Side-chain preferences of a nanobody against a Roadblock/LAMTOR2 domain protein

The target was a Roadblock/LAMTOR2 domain-containing protein from the TACK group of archaea. Its site was largely helical, mixing aromatic, aliphatic and charged side chains, with strand and loop residues alongside.

Target sequence: MELKQICVIDDVCNQVRQIPGVRFVGIINKKGRKIAGGFSNKVSPLEKDEQKIEMLFMEIALDLSMRKDFDNSLGSINAIVSYRDKANIITIPYQENLILLSTEPELDTSKMIRIVQEKITFGKYIEVISQ

Starting nanobody (VHH), 121 residues: QLQLVESGGGLVQAGGSMRLSCAASGTITNYFMGWHRQAPGKQRELVARIGNGYSDYDDSVKGRFTISRDNTKNTVYLQMNSLKVEDTAVYYCAAVPIGKGGKDEDMKAYWGQGTQVTVSS

Here is the predicted structure of the unmutated complex.
Amino acid sequence: MELKQICVIDDVCNQVRQIPGVRFVGIINKKGRKIAGGFSNKVSPLEKDEQKIEMLFMEIALDLSMRKDFDNSLGSINAIVSYRDKANIITIPYQENLILLSTEPELDTSKMIRIVQEKITFGKYIEVISQ
Amino acid sequence: QLQLVESGGGLVQAGGSMRLSCAASGTITNYFMGWHRQAPGKQRELVARIGNGYSDYDDSVKGRFTISRDNTKNTVYLQMNSLKVEDTAVYYCAAVPIGKGGKDEDMKAYWGQGTQVTVSS
């Protein structure tokens, strides 16, 4: 991941984490390691066991990788959402990594996915235009 | 293969107003749209850009220019008020796919052919 792309991703994480209803936003690599982001400072994690959280990240990364087997027939994955009683978990593929969000259950997940996609494009607009 | 066609340019006196249009050959909902301009002997520069939720402007046009979009007509507009001689340029419409987290090789800009705006003193 190039330095400019890391800066765009850090900026997106900082902006998204401040949106009301967002509990967590982070960048997870394909090995399941969090390389940027974290919890909003206004919430306590629902799961406090760091080992279980790391296992969840690895499971999410593996699941995304396995589902790409259908990309040739179904196209690229835009997002995966788990709707749970206490939180929504949103996975958005990004290059070799993924963006992971955790939100309050009532948050509009389709709108949130669009917001993240637009912030990524906004941060990269000048790069794309100059190519 | 999105195609963009600008219209609405021409000659206008300083202090006047003009509205540019950019018609797209297909759905623009999934594109971040923008207006750029190039004055003679200068590099092309950003004027304004708009997603579905917000817009951004170069400092030189803030308060005078307004970008808007109508996704049902696949059209983007630039309303230009209080025009100055230094606004004289060829104005280009651009479209950038809104990122879906895929690989970067799919993020490519599409450009129109441009429309001339000339502001006379």

All structures and binding effects were computed rather than measured. Residues were numbered sequentially along each chain, not by an antibody scheme. Each round mutated the best nanobody so far, termed the reference.

In round 1, the Val96Pro, Ile98Val and Lys103Ser variant was predicted to bind far more weakly than the starting reference. In CDR3, Val96 had rested against target Tyr125, Val128 and Ile129, and Ile98 against target Gln117 and Glu118, while Lys103 was peripheral. The variant could not be placed reliably. Disturbed loop packing was plausible, but no single mutation could be blamed.

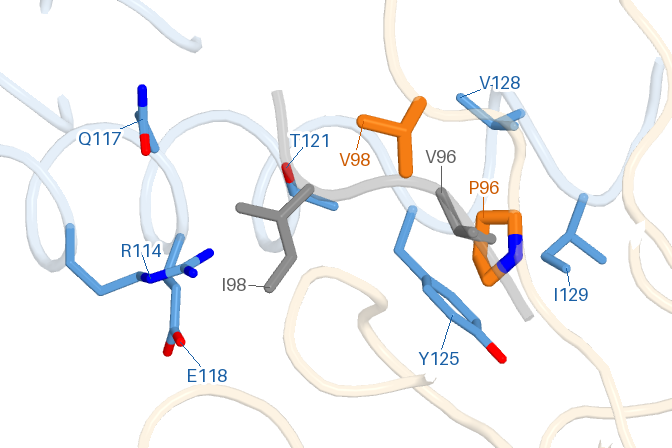
Val96Pro and Ile98Val overlaid on the earlier pose near target Gln117, Glu118 and Tyr125, with old side chains gray, new ones orange and target residues blue. Only one of the repeated predictions is pictured each time, with dashes for its possible hydrogen bonds; the discussion ignores those that don't recur across predictions.

Adding Tyr54Lys and Ala94His in round 2 was expected to weaken binding greatly. Tyr54 in CDR2 had lain against target Phe122, and Ala94 had only grazed target Tyr125 and Ile129. No dependable pose emerged; either a charge beside the phenyl ring or added bulk at position 94 might have been responsible.

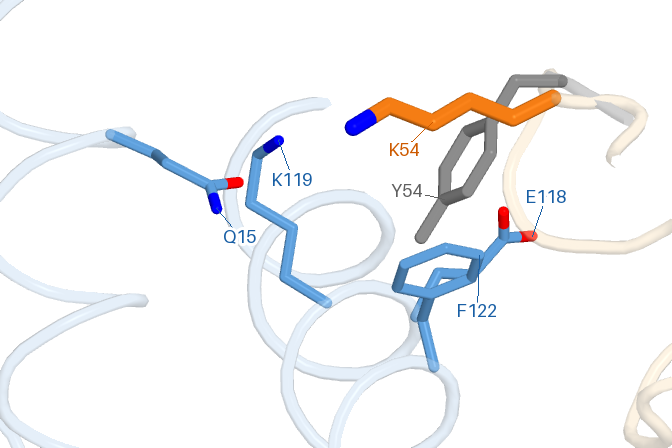
Tyr54Lys overlaid on the earlier pose beside target Glu118, Lys119 and Phe122.

Relative to the reference, Asn52Arg, Tyr54Val and Lys100Tyr in round 3 seemed to disfavor the modelled complex. Asn52 had hydrogen-bonded to target Glu118 through both backbone and side chain, Tyr54 had met target Phe122, and Lys100 had made only glancing contacts. The new arrangement was uncertain, leaving the cause unresolved.

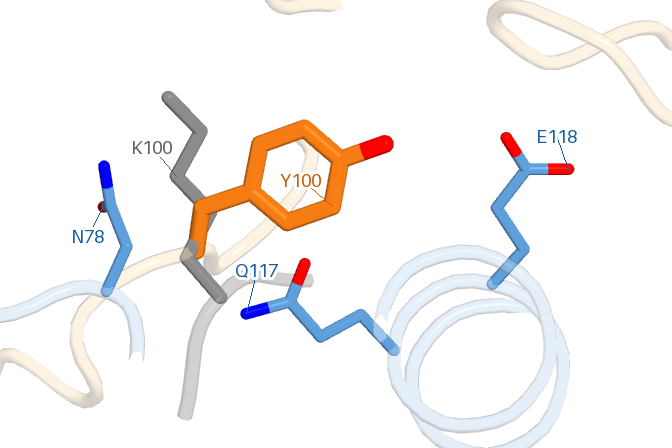
Lys100Tyr near target Asn78, Gln117 and Glu118.

Round 4 assessed Phe32Val with Ser55Thr; the binder was predicted to outperform the reference, and both mutations were carried forward. Val32 in CDR1 kept the phenylalanine's contacts with target Thr121, Phe122 and Tyr125, while Thr55 brushed Phe122, where serine had made no lasting contact. The binder's Gly34 backbone gained a hydrogen bond to target Tyr125, and Leu46 reached target Ile126. The smaller valine may have let the helix settle closer, although it was not tested alone.

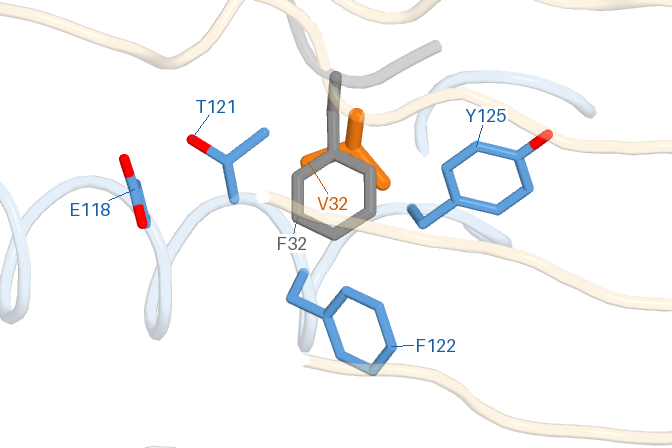
Phe32Val beside target Thr121, Phe122 and Tyr125.

In the Arg49His and Asp56Leu variant of round 5, predicted binding was far weaker than in the new reference. Arg49 had hydrogen-bonded to the backbone of target Phe122 and lain against both that residue and Tyr125; Asp56 had also touched Phe122. No trustworthy pose was obtained, but the shorter histidine probably could not reproduce arginine's combination of reach and packing.

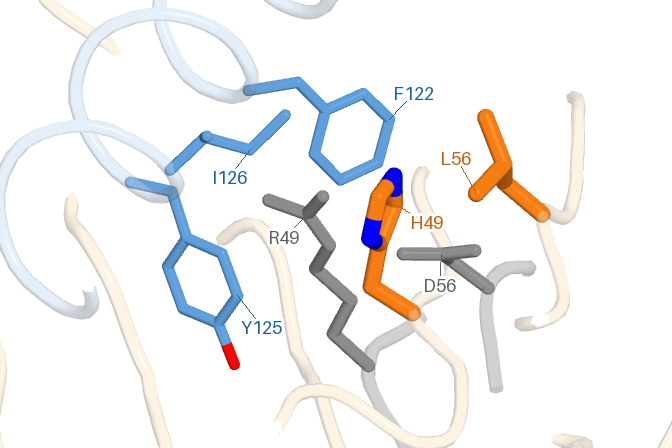
Arg49His and Asp56Leu near target Phe122, Tyr125 and Ile126.

Adding Gly51Ala, Asp56Ser and Asp104Pro in round 6 was expected to make little difference to binding, and the reference stood. Ala51 met target Phe122 more fully than glycine had, and Ser56 preserved contact with it. Pro104 gave up the aspartate's hydrogen bond to target Gln95 and salt bridge to target Lys124. A gain may have offset a loss, or these contacts may have mattered little.

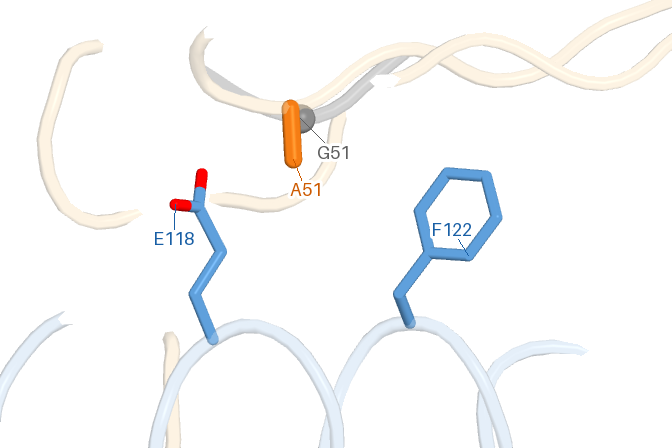
Gly51Ala beside target Glu118 and Phe122.

Relative to the reference, Val96Asn in round 7 appeared to disfavor the modelled complex strongly. Valine had sat against target Thr121, Tyr125 and Val128, whereas the variant had no well-defined placement. This single mutation suggested that a polar amide, which is costly to strip of water, was poorly suited to the largely nonpolar patch.

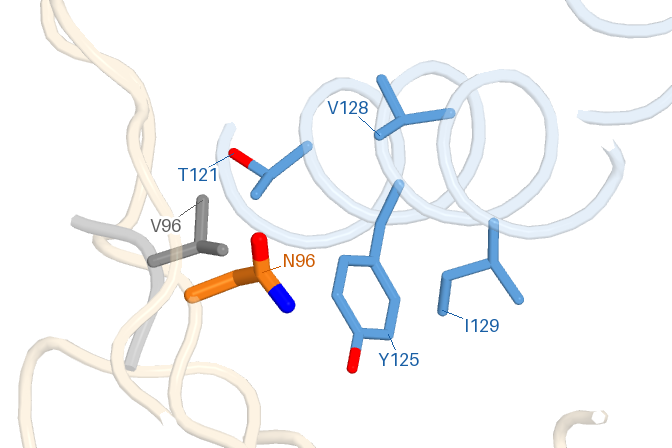
Val96Asn among target Thr121, Tyr125, Val128 and Ile129.

Round 8 assessed Gly34Trp, Val96Leu and Pro97Leu; the binder was predicted to fall far below the reference. Gly34 had supplied the backbone hydrogen bond to target Tyr125, Val96 had leaned on the same residue, and Pro97 had skimmed target Thr121. Larger side chains may have crowded the tyrosine, though no reliable structure supported this.

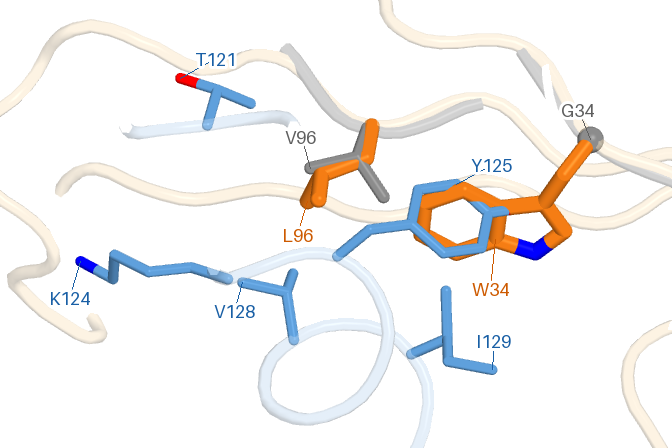
Val96Leu and Gly34Trp overlaid on the earlier pose near target Thr121, Tyr125 and Val128.

In the Asp56Ser variant of round 9, predicted binding was about as strong as in the reference, which was retained. Serine contacted target Phe122 as aspartate had, implying that the carboxylate contributed little there.

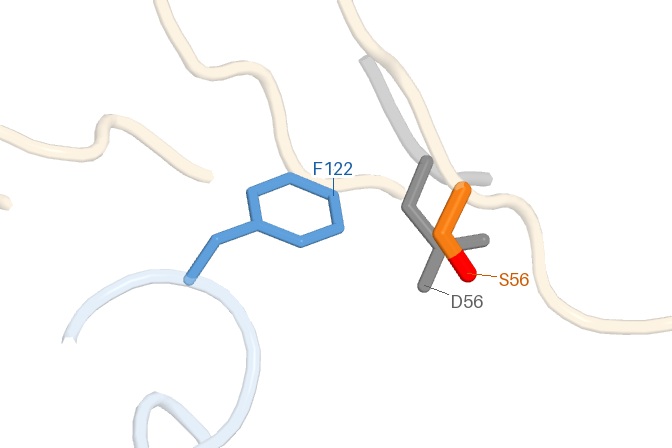
Asp56Ser beside target Phe122.

Adding Val96Ser in round 10 was expected to weaken binding. Serine still met target Tyr125 but lost the valine's contacts with target Thr121 and Val128. Although the penalty was milder than for asparagine, both results pointed to a need for nonpolar surface at this position.

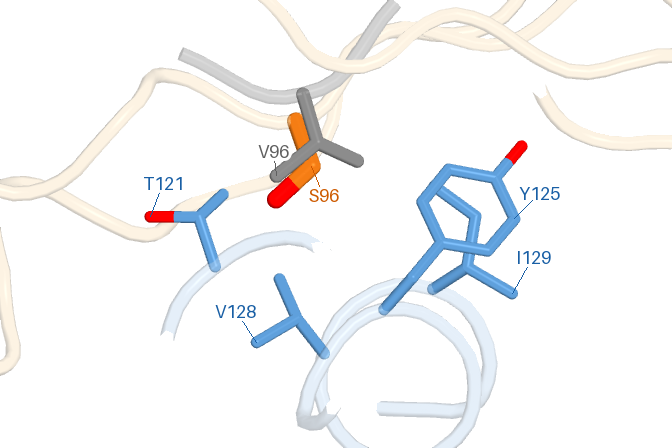
Val96Ser near target Thr121, Tyr125 and Val128.

Compared with the reference, Lys100Glu in round 11 seemed to hinder predicted complex formation severely. Lysine had only lightly touched target Asn78 and Gln117, and the variant could not be positioned with confidence, so the contacts did not explain the loss. Repulsion from the target's nearby Glu118 was one possibility.

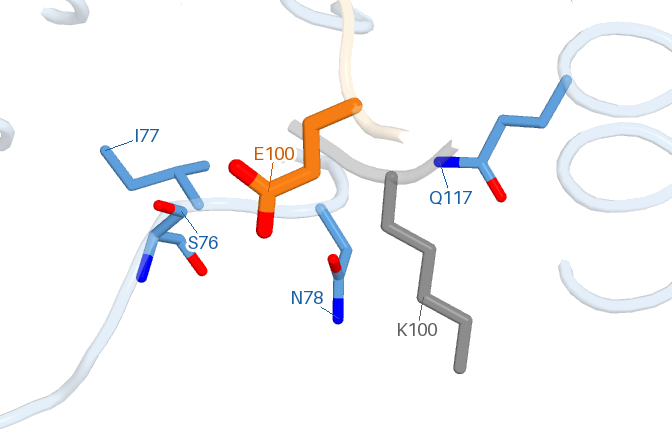
Lys100Glu near target Ser76, Ile77, Asn78 and Gln117.

Round 12 examined Val32Lys, Gly99Pro and Gly101Ser; the binder was computed to underperform the reference by a wide margin. Val32 had adjoined target Phe122 and Tyr125, the Gly99 backbone had hydrogen-bonded to target Thr121, and Gly101 had made only faint contacts. With no credible pose, a buried charge and a proline-distorted loop both remained possible causes.

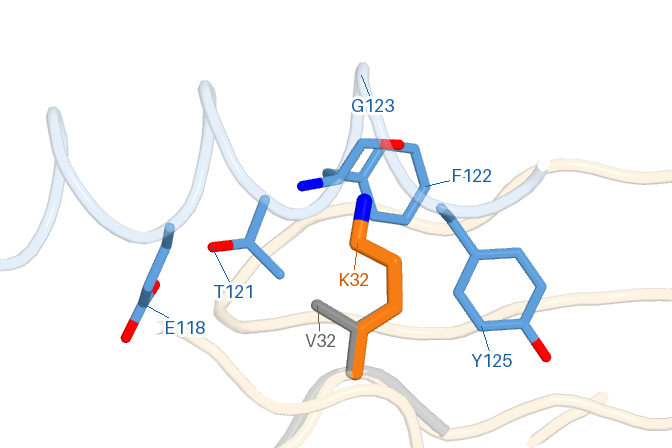
Val32Lys overlaid on the earlier pose beside target Thr121, Phe122 and Tyr125.

In the Ile98Leu and Gly102Gln variant of round 13, modelled binding was weaker than in the reference. Leu98 kept contact with target Glu118 but exchanged Gln117 for Thr121. Gly102 had formed a hydrogen bond to target Gln95, backbone to backbone, whereas glutamine merely brushed target Ser76 and Gln95. Either change could have accounted for the decline.

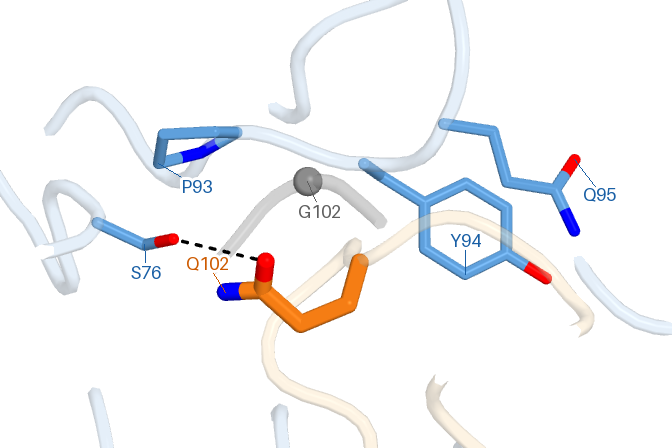
Gly102Gln near target Ser76, Pro93, Tyr94 and Gln95.

Introducing Gly51Asn, Asp56Phe and Gly101Ser in round 14 was expected to make binding much weaker. Gly51 and Asp56 had both bordered target Phe122, and Gly101 had grazed target Ile77, Asn78 and Pro93. The variant's placement was unreliable, so crowding around Phe122 could only be conjectured.

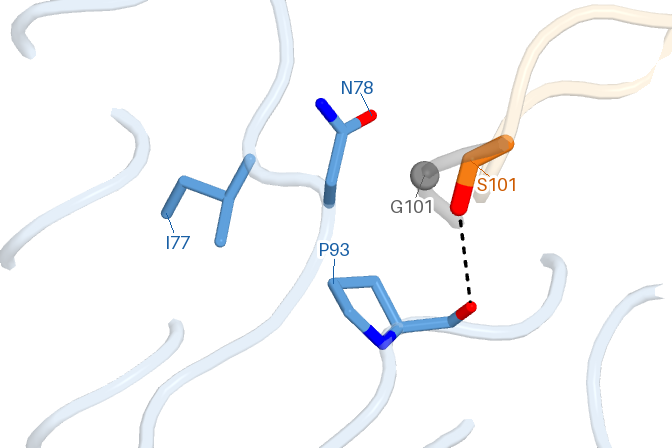
Gly101Ser near target Ile77, Asn78 and Pro93.

Relative to the reference, Gly51Tyr with Asp56Leu in round 15 seemed to disfavor the computed complex. Leu56 stayed on target Phe122, but Tyr51 met target Thr121 and the nanobody shifted. Its Tyr54 gained contacts with target Asn78, Ile113 and Gln117, while Gly34 lost its hydrogen bond to target Tyr125, and Leu46 and Ile98 left target Ile126 and Gln117, respectively. A ring at position 51 was probably too large for the original arrangement.

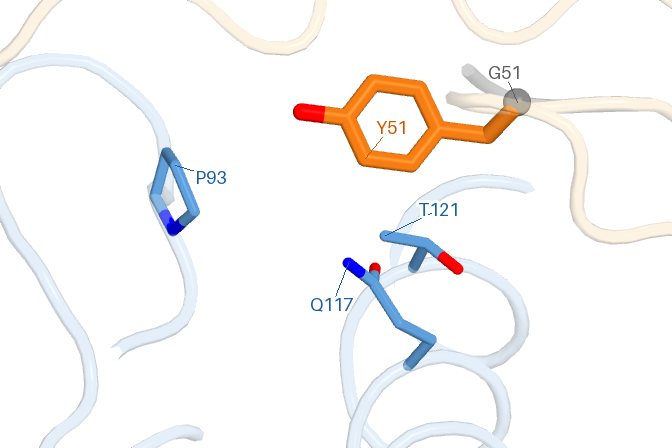
Gly51Tyr near target Pro93, Gln117 and Thr121, with the old binder overlaid on the new pose.

Round 16 assessed Tyr54Met; the binder was predicted to outperform the reference and replaced it. Tyrosine had contacted target Lys119 and Phe122, and methionine kept both while adding target Glu118. A flexible, uncharged chain may have followed the helix surface better than a rigid ring. Consistent with this, charged lysine and short valine had appeared in poorer variants, albeit alongside other mutations.

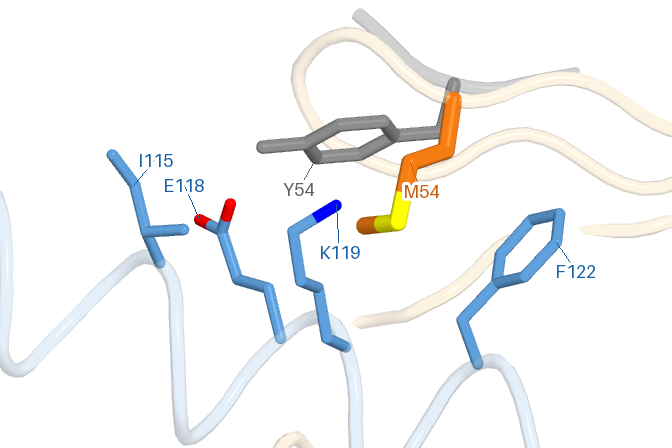
Tyr54Met beside target Ile115, Glu118, Lys119 and Phe122.

In the Gly51Ala, Asn52Gly and Gly102Leu variant of round 17, predicted binding was stronger than in the Met54 reference, and all three mutations were kept. Ala51 closed onto target Phe122, while Gly52 relinquished most of the asparagine's contact with target Glu118. Where Gly102 had only skimmed target Pro93 and Gln95 in that reference, leucine lay against target Tyr94, Gln117 and Ile120, spanning strand and helix. Binder Ile98 also reached target Arg114, and the Lys100 backbone gained a hydrogen bond to target Gln117 as Gly99 lost its own to Thr121. The leucine's nonpolar packing was a plausible contributor, but its effect was not isolated.

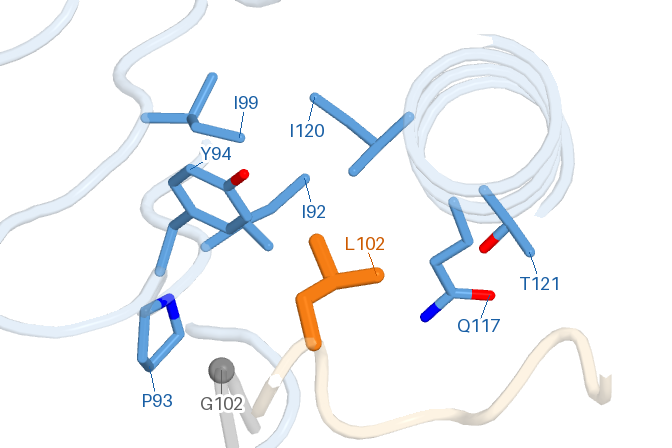
Gly102Leu among target Ile92, Tyr94, Gln117 and Ile120.

The best design combined Phe32Val, Gly51Ala, Asn52Gly, Tyr54Met, Ser55Thr and Gly102Leu. It ranked far above the start in predicted binding, and its interface was modelled with confidence.

Final sequence: QLQLVESGGGLVQAGGSMRLSCAASGTITNYVMGWHRQAPGKQRELVARIAGGMTDYDDSVKGRFTISRDNTKNTVYLQMNSLKVEDTAVYYCAAVPIGKGLKDEDMKAYWGQGTQVTVSS

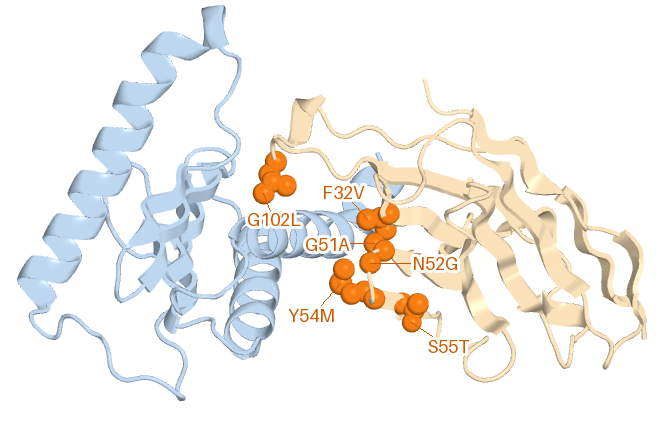
The whole final complex, with the target pale blue, the binder pale orange and side chains that differ from the start as orange spheres.

Overall, the predictions favored closely fitted, mostly nonpolar coverage of target Phe122, Tyr125, Val128 and Ile129. On the binder, the clearest preferences were valine at 96 and methionine at 54, each supported by single mutations. Combined mutations supported compact residues at 32 and 51 and leucine at 102. Binder Ile98 lay along the helix, while Met107, Ala109 and Trp111 covered its Val128 and Ile129 end. Around this core, the favored design retained hydrogen bonds from Asn30 to target Arg114, from Gly34 and His36 to target Tyr125, and from Arg49 to the target's Phe122 backbone, though none was tested alone. Position 56 accepted serine, and the Asp104 salt bridge was dispensable in one combination.

The predictions argued most directly against polar residues at 96 and glutamate at 100. Less certainly, because the mutations came in groups, they disfavored lysine at 32 or 54, bulky residues at 34 or 51, proline at 96 or 99, and the replacement of Arg49.